# Editing an antibody Fv against a bacterial ubiquitin-like domain-containing protein

Target sequence: MSQDNKSPGENSGKDHNDDDVVLEIATPNGVFRGTFDKNEKVEKVIKEVVKDRDLAEGDAFELYYGDVHLEPVNRPLVSFGLKKGRYKLTLVATGSGV

Starting Fv: VH: QVQLQESGPGLVKPSETLSLTCTVSGFSILSATIHWVRQAPGKGLEWLGVIFGIGLGAYNTPFTSRLTISVDTSKNQFSLKLSSVTAADTAVYYCARHEDTALDHWGQGTLVTVSS VL: EIVLTQSPDFQSVTPKEKVTITCRASQSVQDFLHWYQQKPDQSPKLLIKHASTLESGIPSRFSGSGSGTDFTLTINSLEAEDAATYYCQQLPNLRSTFGQGTKLEIK

In silico complex, binder last:
Amino acid sequence: MSQDNKSPGENSGKDHNDDDVVLEIATPNGVFRGTFDKNEKVEKVIKEVVKDRDLAEGDAFELYYGDVHLEPVNRPLVSFGLKKGRYKLTLVATGSGV
Amino acid sequence: QVQLQESGPGLVKPSETLSLTCTVSGFSILSATIHWVRQAPGKGLEWLGVIFGIGLGAYNTPFTSRLTISVDTSKNQFSLKLSSVTAADTAVYYCARHEDTALDHWGQGTLVTVSS
Amino acid sequence: EIVLTQSPDFQSVTPKEKVTITCRASQSVQDFLHWYQQKPDQSPKLLIKHASTLESGIPSRFSGSGSGTDFTLTINSLEAEDAATYYCQQLPNLRSTFGQGTKLEIK
């Protein structure tokens, strides 16, 4: 198994102010911090966070910006106002009791 | 270049529905995030809610039963409806663009007066 | 709900003097605290974002500082056109609140 060589910032290869999205994501297993391209899909962000935080891949996860559920997950981050800047999100496991 | 402009009726009778539009230009509406904020005469700013260009959003808790915020991408417009208004809803209503967690551009505001 | 409390509510100030306005949050907002200026009959205007970042086009006499719960807006060498009401805003996520405002009058 090769190490996932994609840091959030590396996945786009772009150097543009409007493209850099810095996310701080609270998860059941600590806080993920990373940078993504604004055109990156929600589902890809979830996959990277699940891998990085060693979360159970068999569980379903939902990504929230505040109390807004980011769906459908095939939409880009920018569709939810996530573009140049820093943002706090929450990743919730299905059946977490919240 | 970035522009937001509110428009609405000016005068609304008590118990009726206040309806406003925010027309935007100079940026992509589908990737936009718009907040609505109001200000009663001589008072401070009150946050009402937020909407994405894709139609999802959130409302300030006291308004959840009366407030609807929506978007029509074909018209470059965001809309606000507030039902069952009283004199306490008299205010200047603003729409503002969310960038990097701040509200970097504001419309000029539109005054709505609730009066018999 | 995060409550922002500004001080003072009102201040009469002399041109060319230094003015300090404070904003206190009821719980930590990290640096997701922004400052706006509103002149009479005008829309609010973003001055400072993320506690200390000066917005483009804003004069350098404006500065901000703070993190967590305690924040300060400073105007060095006040000018007459700075007579306005100033608001702090927290917006760490989508939901937001504003401080009650600080009105500055000249002389």

The site on this bacterial protein has two parts. Target Tyr65, Val68 and Phe80 offer a hydrophobic patch, met by CDR-H2 and CDR-L3. A basic stretch runs from target Lys83, in a loop, to Arg86 and Lys88, in a strand, and faces CDR-H3 and CDR-L1.

Binder residues are always marked heavy or light, and all others belong to the target. Numbering is sequential along each chain. Each step edits the incumbent, the best design so far. All structures and outcomes here come from computed models of the interface, not from measurements.

1. Should we worry that heavy Glu99 to Ser might harm binding? Yes, binding is predicted to worsen. This CDR-H3 glutamate lies against target Lys83 and forms a salt bridge with it. The variant cannot be placed reliably on the target, plausibly because short, neutral serine cannot replace that charge pair.

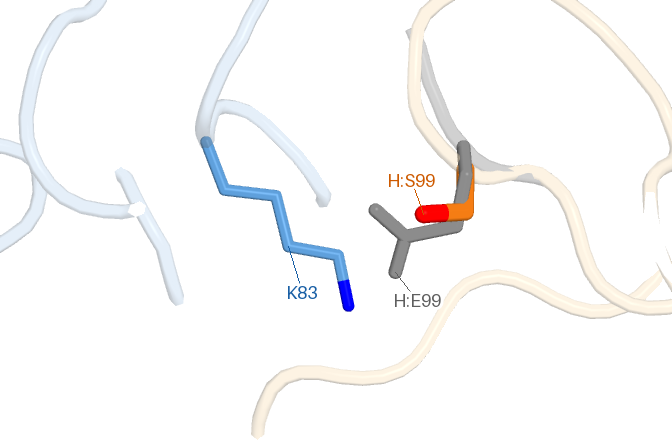
Heavy Glu99 to Ser is overlaid on the incumbent's pose near target Lys83, with the old side chain gray, the new one orange and the target blue. The close-ups each come from a single predicted structure, whose polar contacts are dashed; a bond that most other predictions lack is treated as absent in the text.

2. With heavy Phe52 to Leu, light Asp31 to Phe, light Phe32 to Asn and light Leu94 to Tyr, is the complex more or less stable? Less stable, by prediction. In the incumbent, heavy Phe52 and light Leu94 cover the hydrophobic patch, light Asp31 pairs with target Arg86, and light Phe32 rests on target Lys88. The new contacts are uncertain, and no single edit can be blamed.

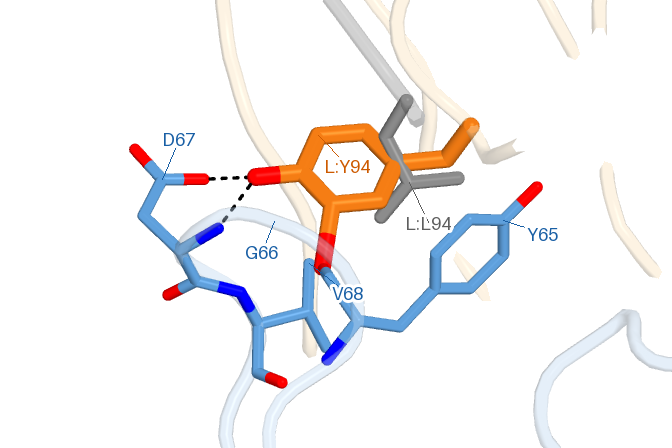
Light Leu94 to Tyr is shown with target Tyr65, Gly66, Asp67 and Val68.

3. Does light Leu94 to Asp leave affinity intact? No, predicted affinity drops. The CDR-L3 leucine sits against target Tyr65 and Val68. No dependable pose emerges for the variant, but a carboxylate probably suits neither those hydrophobic neighbours nor nearby target Asp67.

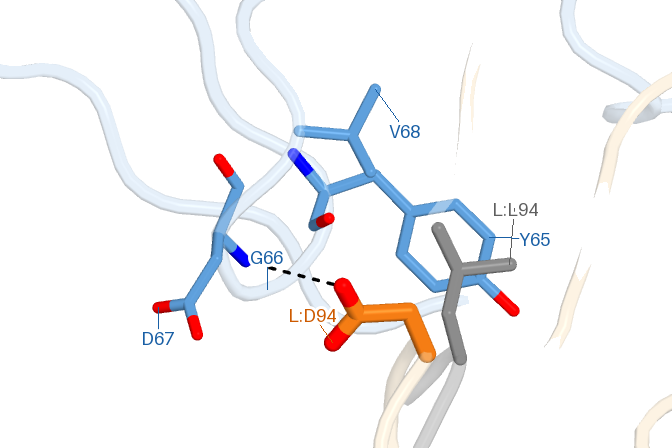
Light Leu94 to Asp is shown with target Tyr65, Gly66, Asp67 and Val68.

4. Where does a variant with heavy Ser31 to Asp, light Asp31 to Ser, light Phe32 to Trp and light Arg95 to Lys rank? Below the incumbent in predicted binding. Beforehand, heavy Ser31 touches target Val78 and makes a backbone hydrogen bond to Lys83. Light Phe32 meets target Lys88, while light Asp31 and light Arg95 form salt bridges with target Arg86 and Asp67. Without a trustworthy model of the variant, the cause stays open.

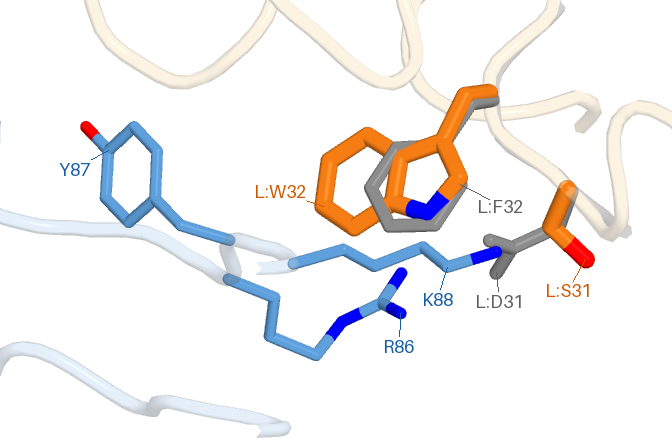
Light Phe32 to Trp and light Asp31 to Ser are overlaid on the incumbent's pose near target Arg86, Tyr87 and Lys88.

5. Is light Leu94 to Pro cause for concern? Yes, binding is expected to weaken. Proline restricts the backbone and may not reach target Tyr65 and Val68 as leucine does, though the variant's placement is too uncertain to confirm this.

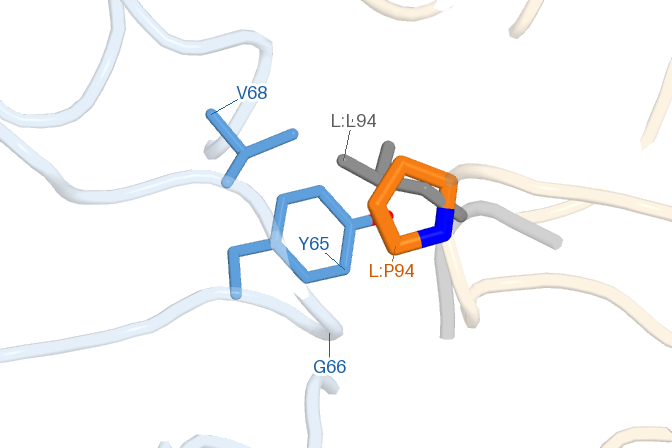
Light Leu94 to Pro is shown with target Tyr65, Gly66 and Val68.

6. Do heavy Ile54 to Tyr, heavy Glu99 to Tyr, heavy Asp100 to His and light Phe32 to Asp make the complex more or less stable? It is computed to be less stable. In the incumbent, heavy Ile54 touches target Arg75, Ser79 and Phe80, and the other three line the basic stretch. The new arrangement is unresolved. Losing the charge opposite target Lys83 may contribute, as step 1 suggests.

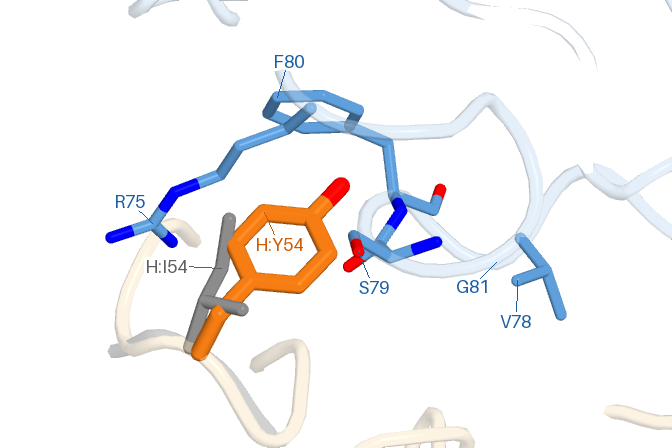
Heavy Ile54 to Tyr is overlaid on the incumbent's pose near target Arg75, Val78, Ser79, Phe80 and Gly81.

7. Is affinity preserved with heavy Leu56 to Tyr? No, it is predicted to fall. This CDR-H2 leucine nestles against target Val68 and Phe80. A larger, rigid ring may fit poorly there, although no reliable pose shows where it goes.

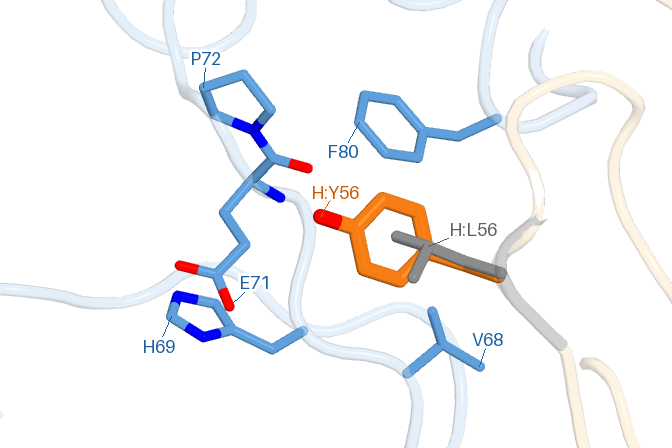
Heavy Leu56 to Tyr is overlaid on the incumbent's pose near target Val68, His69, Glu71, Pro72 and Phe80.

8. How does light Gln30 to Asp rank against the incumbent? Far above it in predicted binding. The CDR-L1 glutamine touches target Lys88 and hydrogen-bonds to it, whereas aspartate forms a salt bridge. That attraction apparently outweighs any repulsion from nearby target Glu24. This variant replaces the starting design as the incumbent.

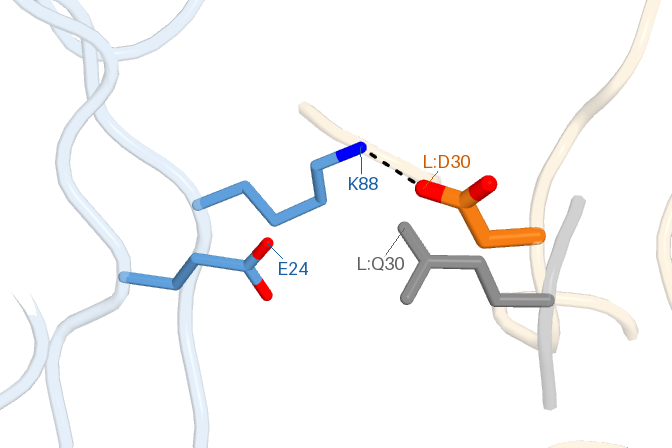
Light Gln30 to Asp is shown with target Glu24 and Lys88.

9. Should heavy Glu99 to Gly worry us? Yes, modelled binding worsens. Glycine only grazes target Lys83, and the salt bridge is gone. Neighbouring contacts shift too: heavy His98, for example, trades its hydrogen bond to target Tyr65 for a backbone one to Lys83. Together with step 1, this suggests that the acidic side chain matters.

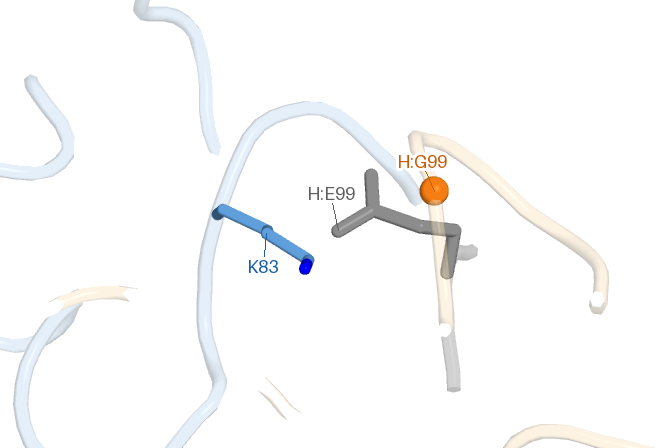
Heavy Glu99 to Gly is shown with target Lys83.

10. Is the complex more or less stable with light Asp31 to Glu? Less stable, in the prediction. The salt bridge to target Arg86 survives, but packing is lost between heavy Phe52 and target Tyr65, heavy Glu99 and target Lys83, and heavy Asp100 and target Gly85. The longer acid may keep its partner by nudging the rest of the interface.

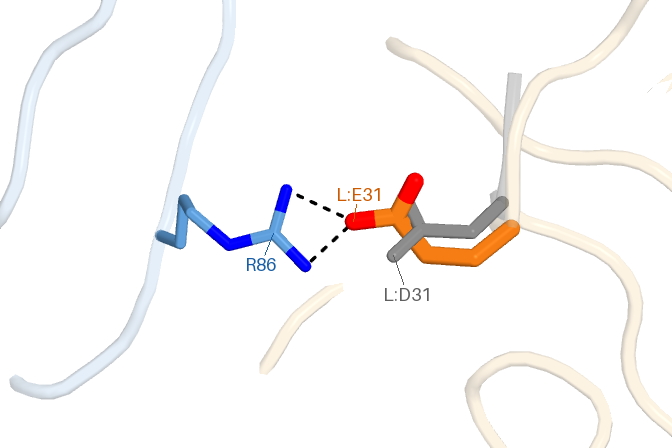
Light Asp31 to Glu is shown with target Arg86.

11. Does heavy Gly57 to Leu leave affinity intact? Yes, predicted affinity is about the same. Both residues merely brush target Val68, so the added bulk in CDR-H2 seems to find little to hold. Heavy Phe52 loses its packing with target Tyr65 at no evident cost. The incumbent stays.

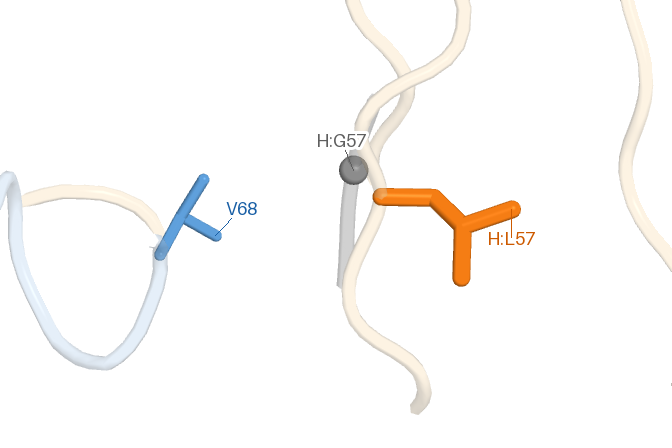
Heavy Gly57 to Leu is shown with target Val68.

12. Where do heavy Phe52 to Leu, heavy Asp100 to Gly, light Asp30 to Gly and light Leu94 to His place the design? Far below the incumbent in computed binding. The edits remove the acid paired with target Lys88, strip the side chain beside Gly85 and alter two residues on the hydrophobic patch. The variant has no convincing pose, and the individual effects cannot be separated.

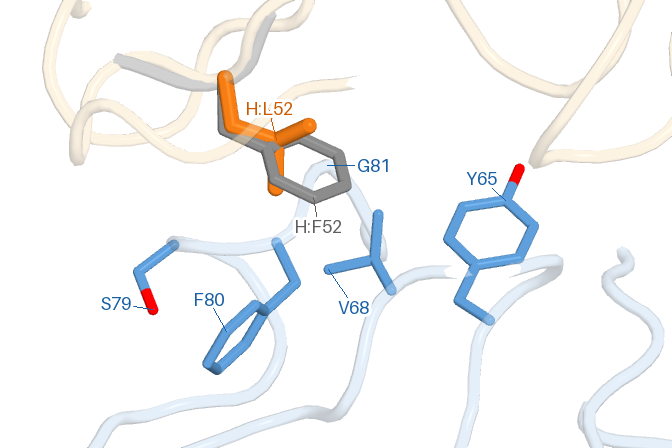
Heavy Phe52 to Leu is overlaid on the incumbent's pose near target Tyr65, Val68, Ser79, Phe80 and Gly81.

13. Is there reason to fear heavy His98 to Gln? No, binding is predicted to improve greatly. Both residues hydrogen-bond from CDR-H3 to target Tyr65, and heavy Ser31 loses its packing against target Val78, so the contacts do not explain the gain. The flexible amide might allow better bond geometry. This variant becomes the incumbent.

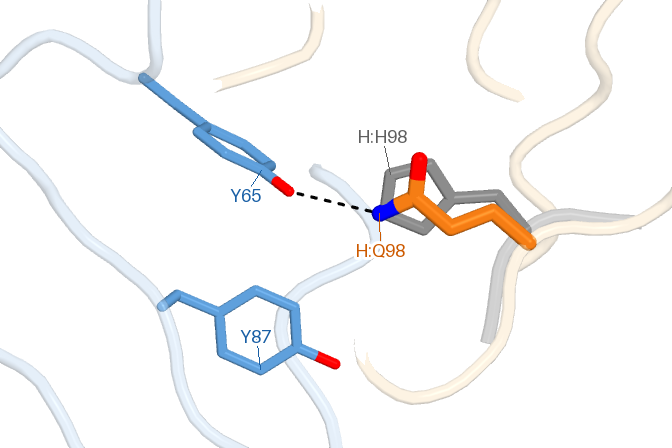
Heavy His98 to Gln is shown with target Tyr65 and Tyr87.

14. Does stability rise or fall with heavy Gly57 to Ser, heavy Thr101 to Leu, light Pro92 to Asn and light Leu94 to Phe? The complex is predicted to be far less stable. Light Phe94 adds target Gly66 and Asp67 to leucine's contacts, heavy Leu101 still meets target Tyr87, and the other two make little or no contact. Elsewhere, heavy Leu56 leaves target Val68 and light Phe32 leaves target Tyr87. Crowding by the larger side chains is possible, but no edit is isolated.

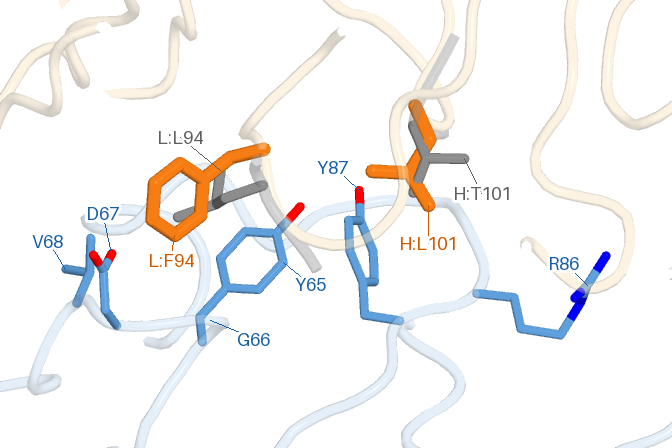
Light Leu94 to Phe and heavy Thr101 to Leu are shown with target Tyr65, Gly66, Asp67, Val68, Arg86 and Tyr87.

15. Is affinity unchanged by heavy Thr33 to Ile, heavy Gly57 to Thr, heavy Asp100 to Asn and light Pro92 to Ile? No, predicted affinity increases. Heavy Ile33 and light Ile92 turn glancing contacts into packing against target Gly81 and Lys88, respectively. Heavy Asn100 keeps the contact with target Gly85 and the hydrogen bond to the Arg86 backbone, while heavy Thr57 stays marginal. The new packing may outweigh contacts lost nearby, such as heavy Ile54 with target Ser79, but credit belongs to the set. All four edits enter the incumbent.

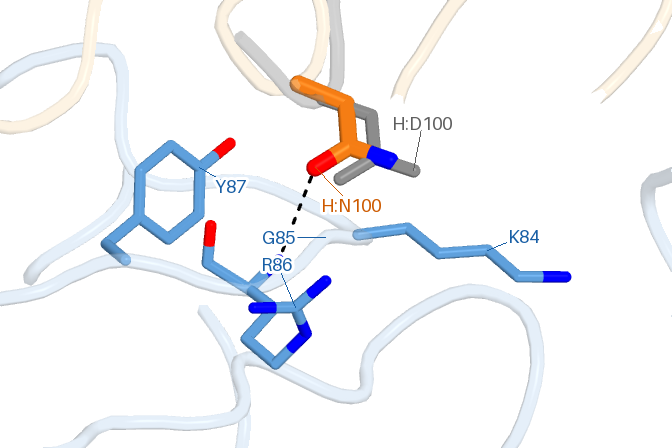
Heavy Asp100 to Asn is shown with target Lys84, Gly85, Arg86 and Tyr87.

16. How does heavy Ser31 to Gln rank? About level with the incumbent in predicted binding. Either CDR-H1 residue rests against target Val78, and the longer side chain finds no new partner. The edit is not kept.

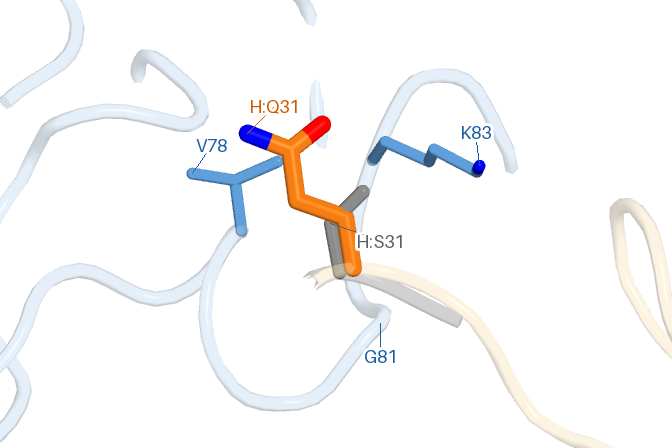
Heavy Ser31 to Gln is shown with target Val78, Gly81 and Lys83.

The best design is that of step 15, predicted to bind far better than the start. It carries light Gln30 to Asp, light Pro92 to Ile, heavy Thr33 to Ile, heavy Gly57 to Thr, heavy His98 to Gln and heavy Asp100 to Asn.

Final Fv: VH: QVQLQESGPGLVKPSETLSLTCTVSGFSILSAIIHWVRQAPGKGLEWLGVIFGIGLTAYNTPFTSRLTISVDTSKNQFSLKLSSVTAADTAVYYCARQENTALDHWGQGTLVTVSS VL: EIVLTQSPDFQSVTPKEKVTITCRASQSVDDFLHWYQQKPDQSPKLLIKHASTLESGIPSRFSGSGSGTDFTLTINSLEAEDAATYYCQQLINLRSTFGQGTKLEIK

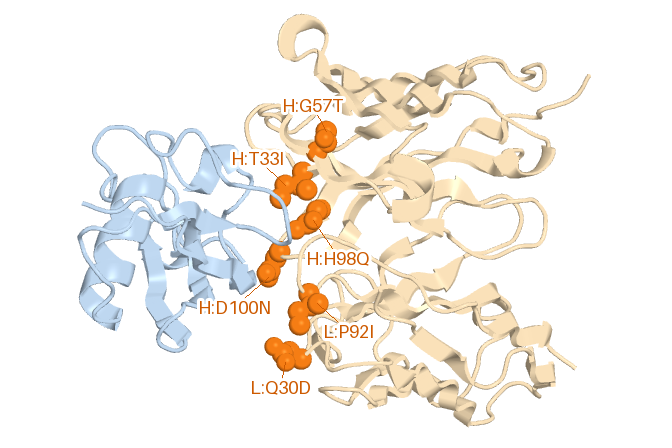
The final complex is shown with the target pale blue, the binder pale orange and the side chains that differ from the start as orange spheres.

Along the target's basic stretch, the predictions favor an acid opposite each of three charges: heavy Glu99 for Lys83, light Asp31 for Arg86 and light Asp30 for Lys88. Length matters as well, since aspartate outperforms glutamate at light position 31. Neutral amides serve for hydrogen bonds, with heavy Gln98 strongly preferred over histidine at target Tyr65, and heavy Asn100 accommodated at the Arg86 backbone.

On the hydrophobic patch, the predictions favor keeping heavy Leu56 and light Leu94, medium aliphatic side chains that sit alongside heavy Phe52 and heavy Ile54. Packing by heavy Ile33, light Phe32 and light Ile92, and the salt bridge from light Arg95 to target Asp67, also belong to the best design, though none is tested alone. The changes to avoid are removing the paired acids, putting aspartate or proline at light position 94, and swapping either leucine for an aromatic ring, which for light Leu94 rests only on combined edits.